# Substitutions in a minibinder against an Anoxybacillus histidine phosphatase superfamily protein

Target, a histidine phosphatase superfamily protein from Anoxybacillus: MEIILIRHGKSAWQKSGWINPAQFAQWIAAYDAHGISVDDPIPELTVQKMKQANVVITSPLPRALHSVQRLLPACLVEENELFREVDTPIAFLHLHFLRLPVQLWLIFARLCWFLGYVRGVESYAQAVTRAQKACDLLMEYSEKYGTVAVVGHGWFHRFVGKQLEKKDGNELFPSERRIGTHVRIH

Starting minibinder: SKRLTHTVDAGGKEVELEAEVDEDDPEEARVVILFFRFISVVVKVANSDDDDEETKSILSFFSFLLDDF

In silico complex, binder last:
Amino acid sequence: MEIILIRHGKSAWQKSGWINPAQFAQWIAAYDAHGISVDDPIPELTVQKMKQANVVITSPLPRALHSVQRLLPACLVEENELFREVDTPIAFLHLHFLRLPVQLWLIFARLCWFLGYVRGVESYAQAVTRAQKACDLLMEYSEKYGTVAVVGHGWFHRFVGKQLEKKDGNELFPSERRIGTHVRIH
Amino acid sequence: SKRLTHTVDAGGKEVELEAEVDEDDPEEARVVILFFRFISVVVKVANSDDDDEETKSILSFFSFLLDDF
Repeated sequence: MEIILIRHGKSAWQKSGWINPAQFAQWIAAYDAHGISVDDPIPELTVQKMKQANVVITSPLPRALHSVQRLLPACLVEENELFREVDTPIAFLHLHFLRLPVQLWLIFARLCWFLGYVRGVESYAQAVTRAQKACDLLMEYSEKYGTVAVVGHGWFHRFVGKQLEKKDGNELFPSERRIGTHVRIH
Repeated sequence: SKRLTHTVDAGGKEVELEAEVDEDDPEEARVVILFFRFISVVVKVANSDDDDEETKSILSFFSFLLDDF
């Protein structure tokens, strides 16, 4: 029995520049609406791991769906909202006077999220609860189908991996930021 | 409304940041205070030596926070 966590490929939405909060919210919406870059090669190991899967679960976000299409699984693929990424806060309109590089907005937004600024988005505690549910589902699918692969997202996979470690006691492989990051649970 | 201010030393040049927040919305004030602290850290890193251990730790933490992207 094996659970493989695969991170989606590099986003096709890579626009940078100095933006205000409204433009940052639009940037996040565009990121969520785009698939992956055709220039991001798929690691051979990821292709081999995908071939081992008896069932594939994917986040419904376009970048995950596009990644699954590029990986060409031979088995059933199930979309499941449980495996969507953790939210990025965007409620910064009271800072309308600010223009920051996109990367600074992304860092600041994630920092705010960890510090409890979650207006309009899923909180850290809610994300942990969702990860527990996802972990239970993966254990169930692994028991039923054998090898389960998930195509999803870096932050959510970190939370799922932590929950899987608690139940299985095995140490997970380190997560990478690009497609081909995968974690094996025995 | 309430006006919050912060002064940042940006490469020997003093820059004042201001924000107005709803007095009845404590989350707005908290986010502005977090932003002022955040930008002070960013400016400090931008002015720091590449070899500085604190700067390396901050940049590593920023990379960790960007893990979504």

All structures here, and the effects of every substitution, are inferred from computation rather than measured.

## Trial 1

With binder Phe62 to Leu, Asp68 to Asn and Phe69 to Gln, predicted engagement of the target is essentially unchanged. Leu62, in the second helix, still meets target Ile107. In the tail, Asn68 gives up a salt bridge to target Arg110, and neighbouring Asp67 loses its own to target Arg7 and Arg158. Gln69 trades most of its aromatic packing for hydrogen bonds, which may compensate. The starting design remains the current lead.

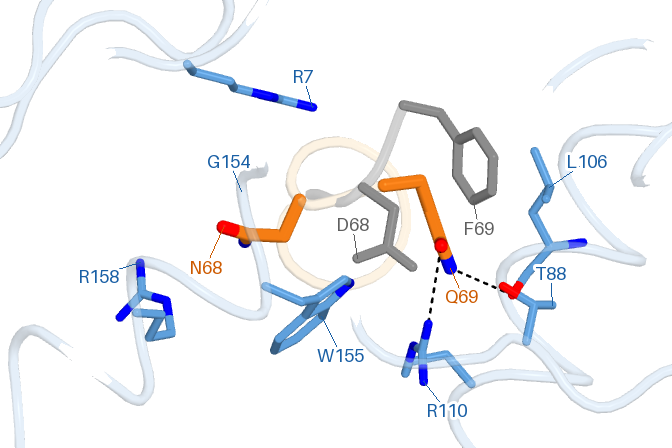
Phe69 to Gln and Asp68 to Asn near target Arg7, Arg110 and Trp155, with old side chains gray, new ones orange and target residues blue. In every panel, a dashed line is a polar contact in that particular model; the text follows the consensus of the predictions, so the two can differ.

## Trial 2

Given binder Asp67 to Glu and Phe69 to Val, expected binding is about the same. The longer Glu67 keeps the salt bridge to target Arg158 but loses the one to Arg7. Val69 still reaches target Trp27, Tyr31 and Leu106, suggesting that the last residue needs no ring. Neither substitution is kept.

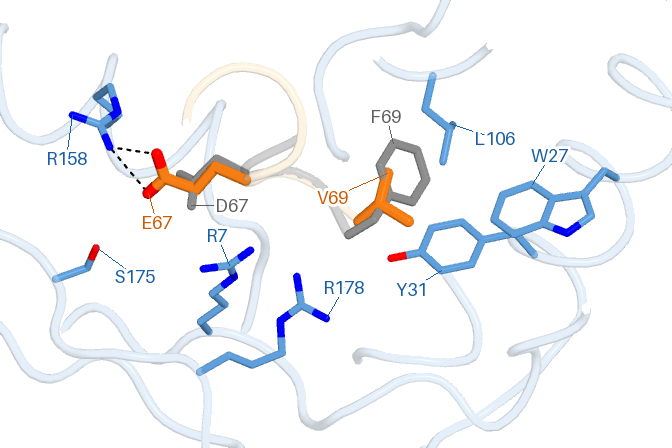
Phe69 to Val and Asp67 to Glu beside target Arg7, Trp27, Tyr31 and Arg158.

## Trial 3

If the binder acquires Leu65 to Phe, Leu66 to Ala and Asp67 to Ser, the complex is predicted to be much less stable. At the end of the second helix, Phe65 adds contacts with target Leu111 and Trp155, while Ala66 largely withdraws from Leu106 and Ile107. Ser67 hydrogen-bonds to target Arg158 but cannot form salt bridges. Added bulk, lost packing or lost charge could each contribute. The current lead stands.

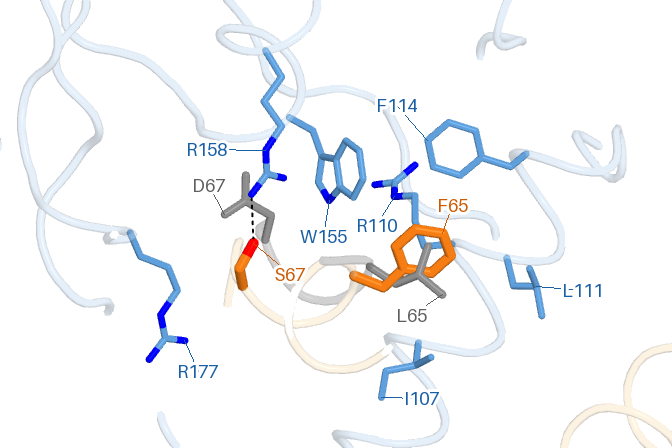
Leu65 to Phe and Asp67 to Ser near target Arg110, Phe114, Trp155 and Arg158.

## Trial 4

For binder Glu27 to Asp, Phe38 to Ala and Asp67 to Glu, the predicted verdict is a severely impaired binder. It has no reliable placement on the target and is dropped. In the current lead's first helix, Glu27 pairs with target Arg119, and Phe38 rests against Leu104, Ile107 and Phe108. Since Glu67 was tolerated in trial 2, suspicion falls on the shortened acid or, more plausibly, the missing hydrophobic ring.

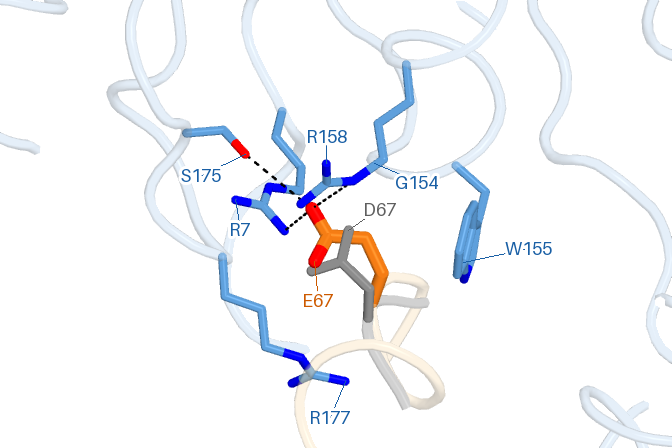
Asp67 to Glu near target Arg7, Trp155 and Arg158.

## Trial 5

With binder Glu18 to Leu, Phe62 to Met and Asp68 to Gln, predicted engagement holds steady. Position 18, on the second strand, only grazes target Phe97 either way, and Met62 preserves the hydrophobic contact with Ile107. Gln68 loses the attraction to target Arg110 but also removes a negative charge near Glu85, effects that may cancel. Nothing is carried forward.

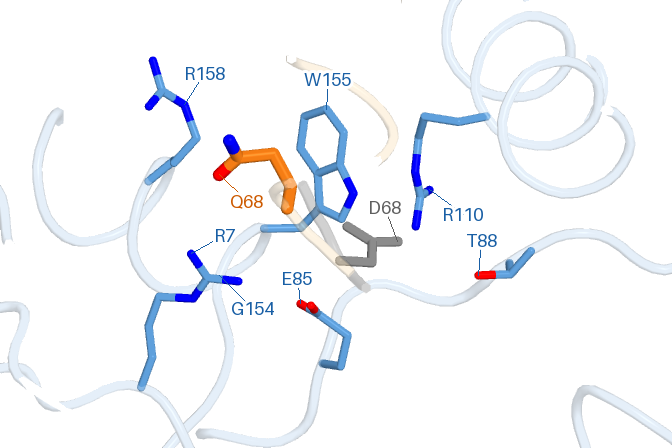
Asp68 to Gln among target Glu85, Arg110 and Trp155.

## Trial 6

Given binder Glu28 to Gln and Asp68 to Phe, expected binding is greatly diminished. The variant cannot be placed with confidence and is discarded. Glu28 lay against target His94, and Gln is nearly the same shape. Phe68 is the more drastic change, bringing a large nonpolar ring to a position beside target Glu85 and Arg110, though this pair cannot separate the two effects.

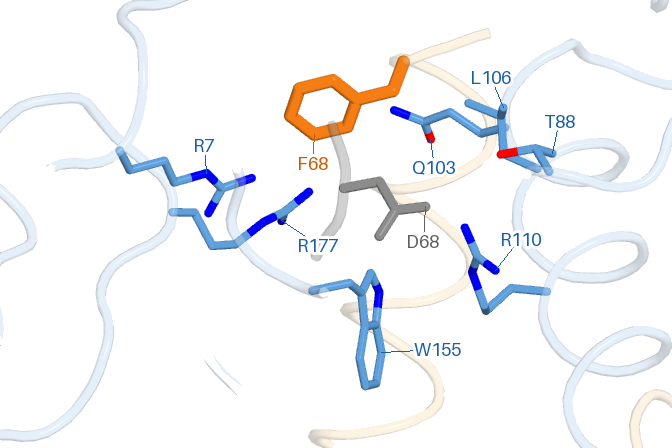
Asp68 to Phe, overlaid on the current lead's pose, near target Arg7, Arg110 and Trp155.

## Trial 7

If the binder acquires Glu20 to Leu, Leu65 to Ile and Asp67 to Glu, the complex is predicted to be about as stable as before. Position 20, on the second strand, stays marginal to target His94. Ile65 shifts from target Phe114 toward Ile107 and Leu111, still on hydrophobic surface. Glu67 keeps a salt bridge to target Arg7, and binder Asp68 gains one, so the tail seems able to rearrange its charge pairs. The current lead stays.

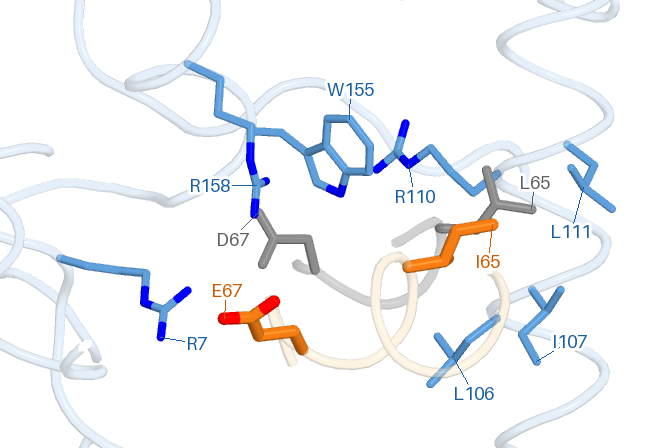
Leu65 to Ile and Asp67 to Glu near target Arg7, Ile107, Arg110 and Leu111.

## Trial 8

For binder Asp25 to Glu, Phe35 to Leu and Phe69 to Asp, the predicted verdict is an equivalent binder. Glu25, in the loop before the first helix, preserves the salt bridge to target Arg119. Leu35 keeps target Leu98 and Phe108 and exchanges Leu100 for Leu95, so an aliphatic side chain appears to serve here. Asp69 leaves its hydrophobic partners for target Arg7 and His8. None of these is retained.

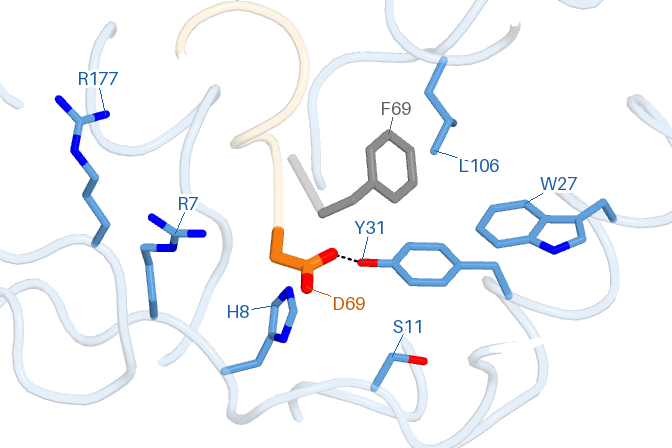
Phe69 to Asp near target Arg7, His8, Trp27 and Tyr31.

## Trial 9

With binder Glu18 to Ser and Leu66 to Gly, predicted engagement strengthens, and this variant becomes the current lead. Ser18 remains peripheral to target Phe97. Gly66 gives up the packing against target Leu106 and Ile107, yet binder Phe35, Phe64 and Leu65 gain contacts with target Leu95, Phe114 and Leu111, respectively. Glycine's flexibility may let the helix end settle differently, although neither substitution is tested alone. Lost packing at position 66 now looks a poor explanation for trial 3.

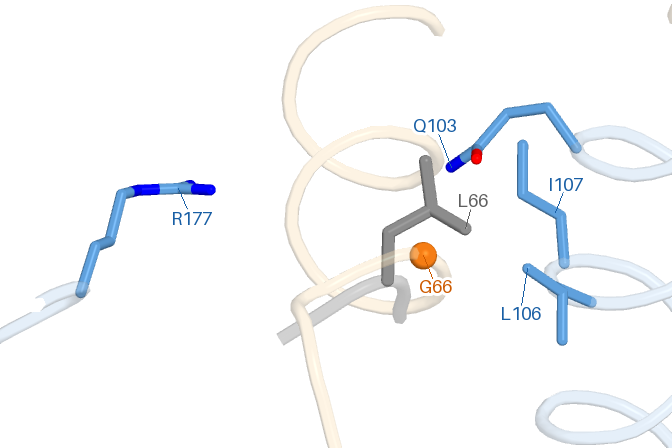
Leu66 to Gly beside target Gln103, Leu106 and Ile107.

## Trial 10

Given binder Glu28 to Gln and Val31 to Ile, expected binding is essentially unaltered, and neither is kept. Gln28 stays against target His94 and adds a hydrogen bond involving the backbone. Ile31 meets the same target rings as valine did: Phe92, His94, Phe108 and Tyr117. The tolerance of Gln28 here points toward Phe68 as the problem in trial 6.

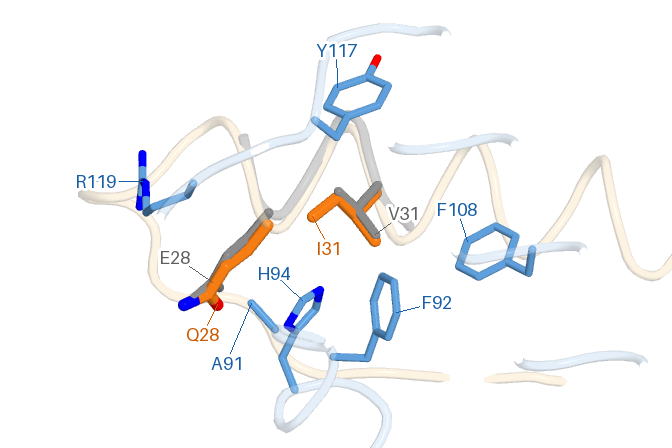
Val31 to Ile and Glu28 to Gln against target Phe92, His94, Phe108 and Tyr117.

## Trial 11

If the binder acquires Asp25 to Tyr, Val31 to Lys and Val42 to Met, the complex is predicted to be far less stable. No dependable pose emerges, and the current lead stands. Tyr25 cannot form the salt bridge to target Arg119, and Met42 enlarges a residue that touched target Leu104. Lys31 is perhaps the strongest suspect, since burying a charge among the target's aromatic rings is likely to be costly.

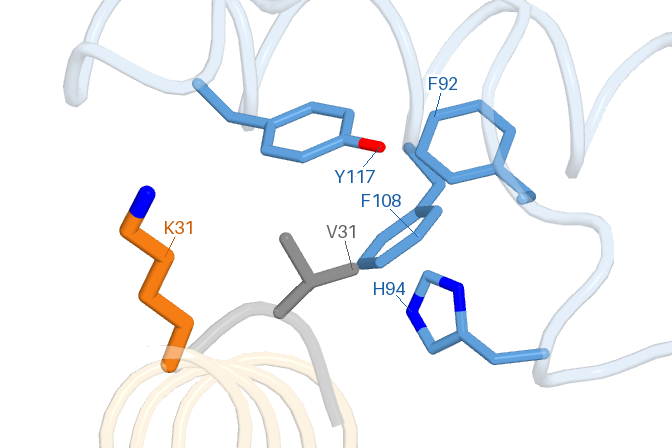
Val31 to Lys, overlaid on the current lead's pose, among target Phe92, His94, Phe108 and Tyr117.

## Trial 12

For binder Glu27 to Met and Phe35 to Pro, the predicted verdict is a much weaker binder. Its position is uncertain, and it is set aside. Met27 removes a charge partner for target Arg119. Proline lacks the backbone hydrogen that a helix needs, so Pro35 may distort the first helix while vacating target Leu95, Leu98, Leu100 and Phe108.

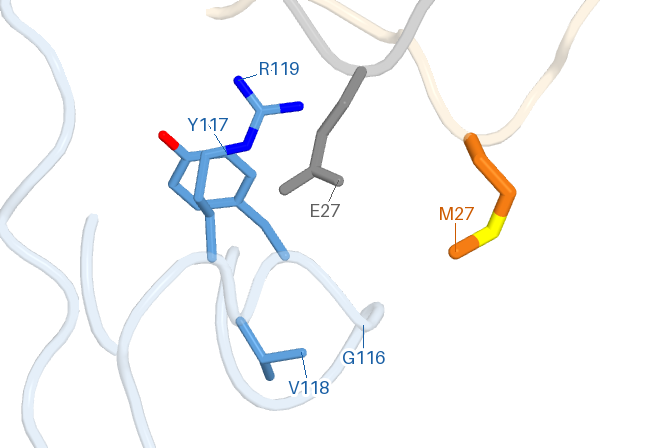
Glu27 to Met, overlaid on the current lead's pose, near target Tyr117 and Arg119.

## Trial 13

With binder Phe38 to His, Phe62 to Tyr and Asp67 to His, predicted engagement falls sharply. There is no trustworthy pose, and nothing is kept. His38 and Tyr62 add polar groups where phenylalanines lay against target Ile107. His67 removes the acid that paired with target Arg7, Arg158 and Arg177. Any of these could be responsible.

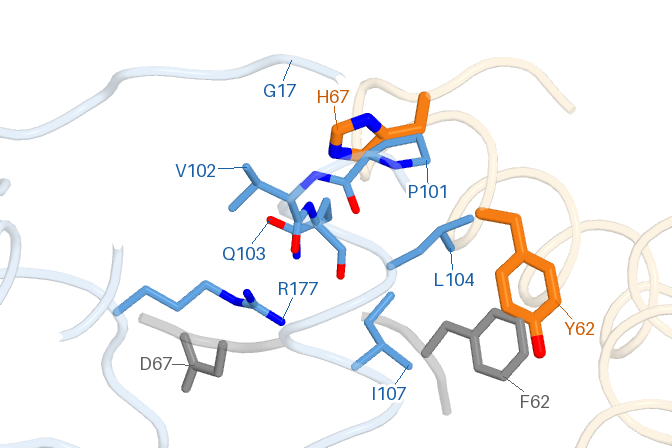
Asp67 to His and Phe62 to Tyr, overlaid on the current lead's pose, with target Gln103, Ile107 and Arg177.

## Trial 14

Given binder Glu27 to Leu, Leu34 to Trp and Phe35 to Glu, expected binding is greatly reduced. The variant finds no convincing position and is dropped. Leu34 fitted against target Phe108, Leu111, Cys112 and Leu115, where tryptophan may be too large. Glu35 would bring a charge to the target's leucine cluster, while Leu27 removes one that complemented target Arg119.

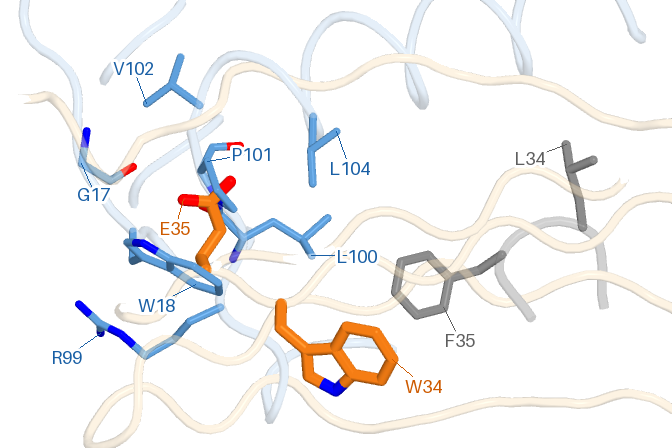
Leu34 to Trp and Phe35 to Glu, overlaid on the current lead's pose, with target Leu100, Pro101 and Leu104.

## Trial 15

If the binder acquires Leu34 to Phe, Phe35 to His and Ile39 to Met, the complex is predicted to be much less stable. Its arrangement is unresolved, and the current lead stays. Ile39 only brushed target Leu100, so crowding at position 34 or polarity at 35 seems likelier to matter. Binder Glu27 is intact this time, suggesting that changes to this hydrophobic face can do the damage by themselves.

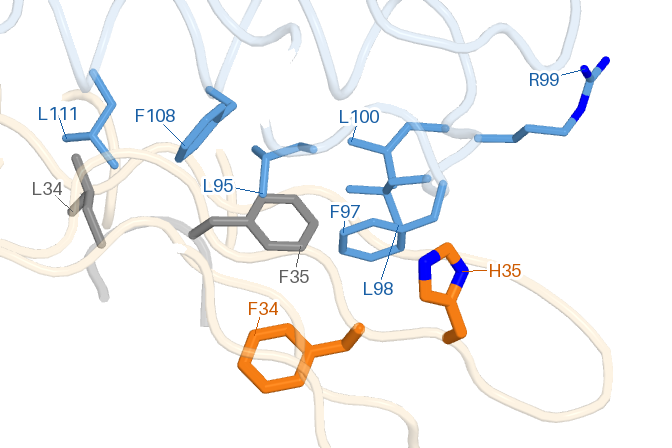
Leu34 to Phe and Phe35 to His, overlaid on the current lead's pose, near target Leu95, Leu98, Phe108 and Leu111.

## Trial 16

For binder Ala10 to Val, Phe35 to Met and Phe69 to Gln, the predicted verdict is an improved binder, which becomes the current lead. Val10, on the first strand, has no consistent target contact. Flexible, hydrophobic Met35 keeps all the phenylalanine's partners and adds target Trp105, while binder Ile39 now reaches target Leu98. Gln69 leaves the target's aromatic residues and hydrogen-bonds to Thr88, with backbone-mediated bonds to His8, Arg63 and His153. Met35 is a plausible contributor, since Gln69 brought no net gain in trial 1, but no substitution is isolated.

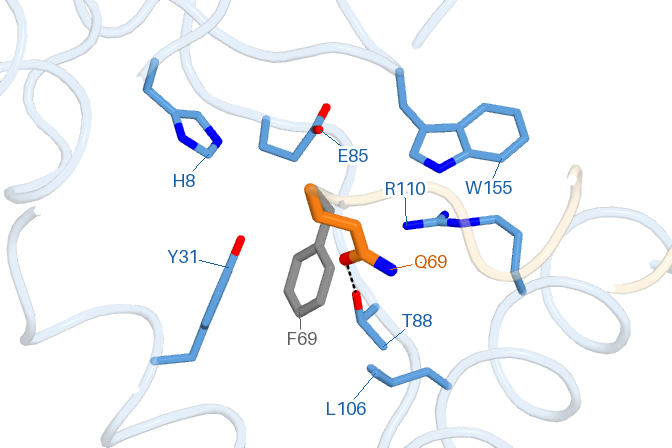
Phe69 to Gln near target His8, Tyr31, Glu85 and Thr88.

## What the predictions favor

The best design overall comes from trial 16 and carries Val10, Ser18, Met35, Gly66 and Gln69.

Final minibinder: SKRLTHTVDVGGKEVELSAEVDEDDPEEARVVILMFRFISVVVKVANSDDDDEETKSILSFFSFLGDDQ

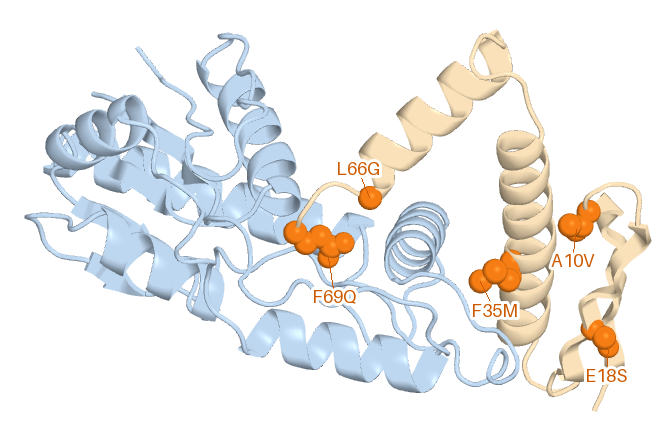
The whole final complex, with the target pale blue, the binder pale orange and side chains that differ from the start as orange spheres.

The predictions favor a hydrophobic face on the binder's first helix, laid around target Phe108: Val or Ile at 31, Leu at 34, Met, Leu or Phe at 35, and Phe at 38. The second helix extends it, with Phe61 and Phe64, Phe, Leu or Met at 62, and Leu or Ile at 65, covering target Ile107, Leu111, Phe114 and Trp155.

Acids flank this surface. The predictions favor Asp or Glu at binder position 25 and Glu at 27 facing target Arg119, and Asp or Glu at 67 near target Arg7 and Arg158. The rest of the tail is more forgiving: Gly suits 66, Asp, Asn or Gln suits 68, and 69 accepts both polar and nonpolar residues.

The changes to avoid are inferred from combined substitutions, so each is provisional. The predictions disfavor charge at binder position 31, aromatic bulk at 34, 65 or 68, proline or polar residues at 35, a small or polar residue at 38, and removal of the acids at 25, 27 and 67.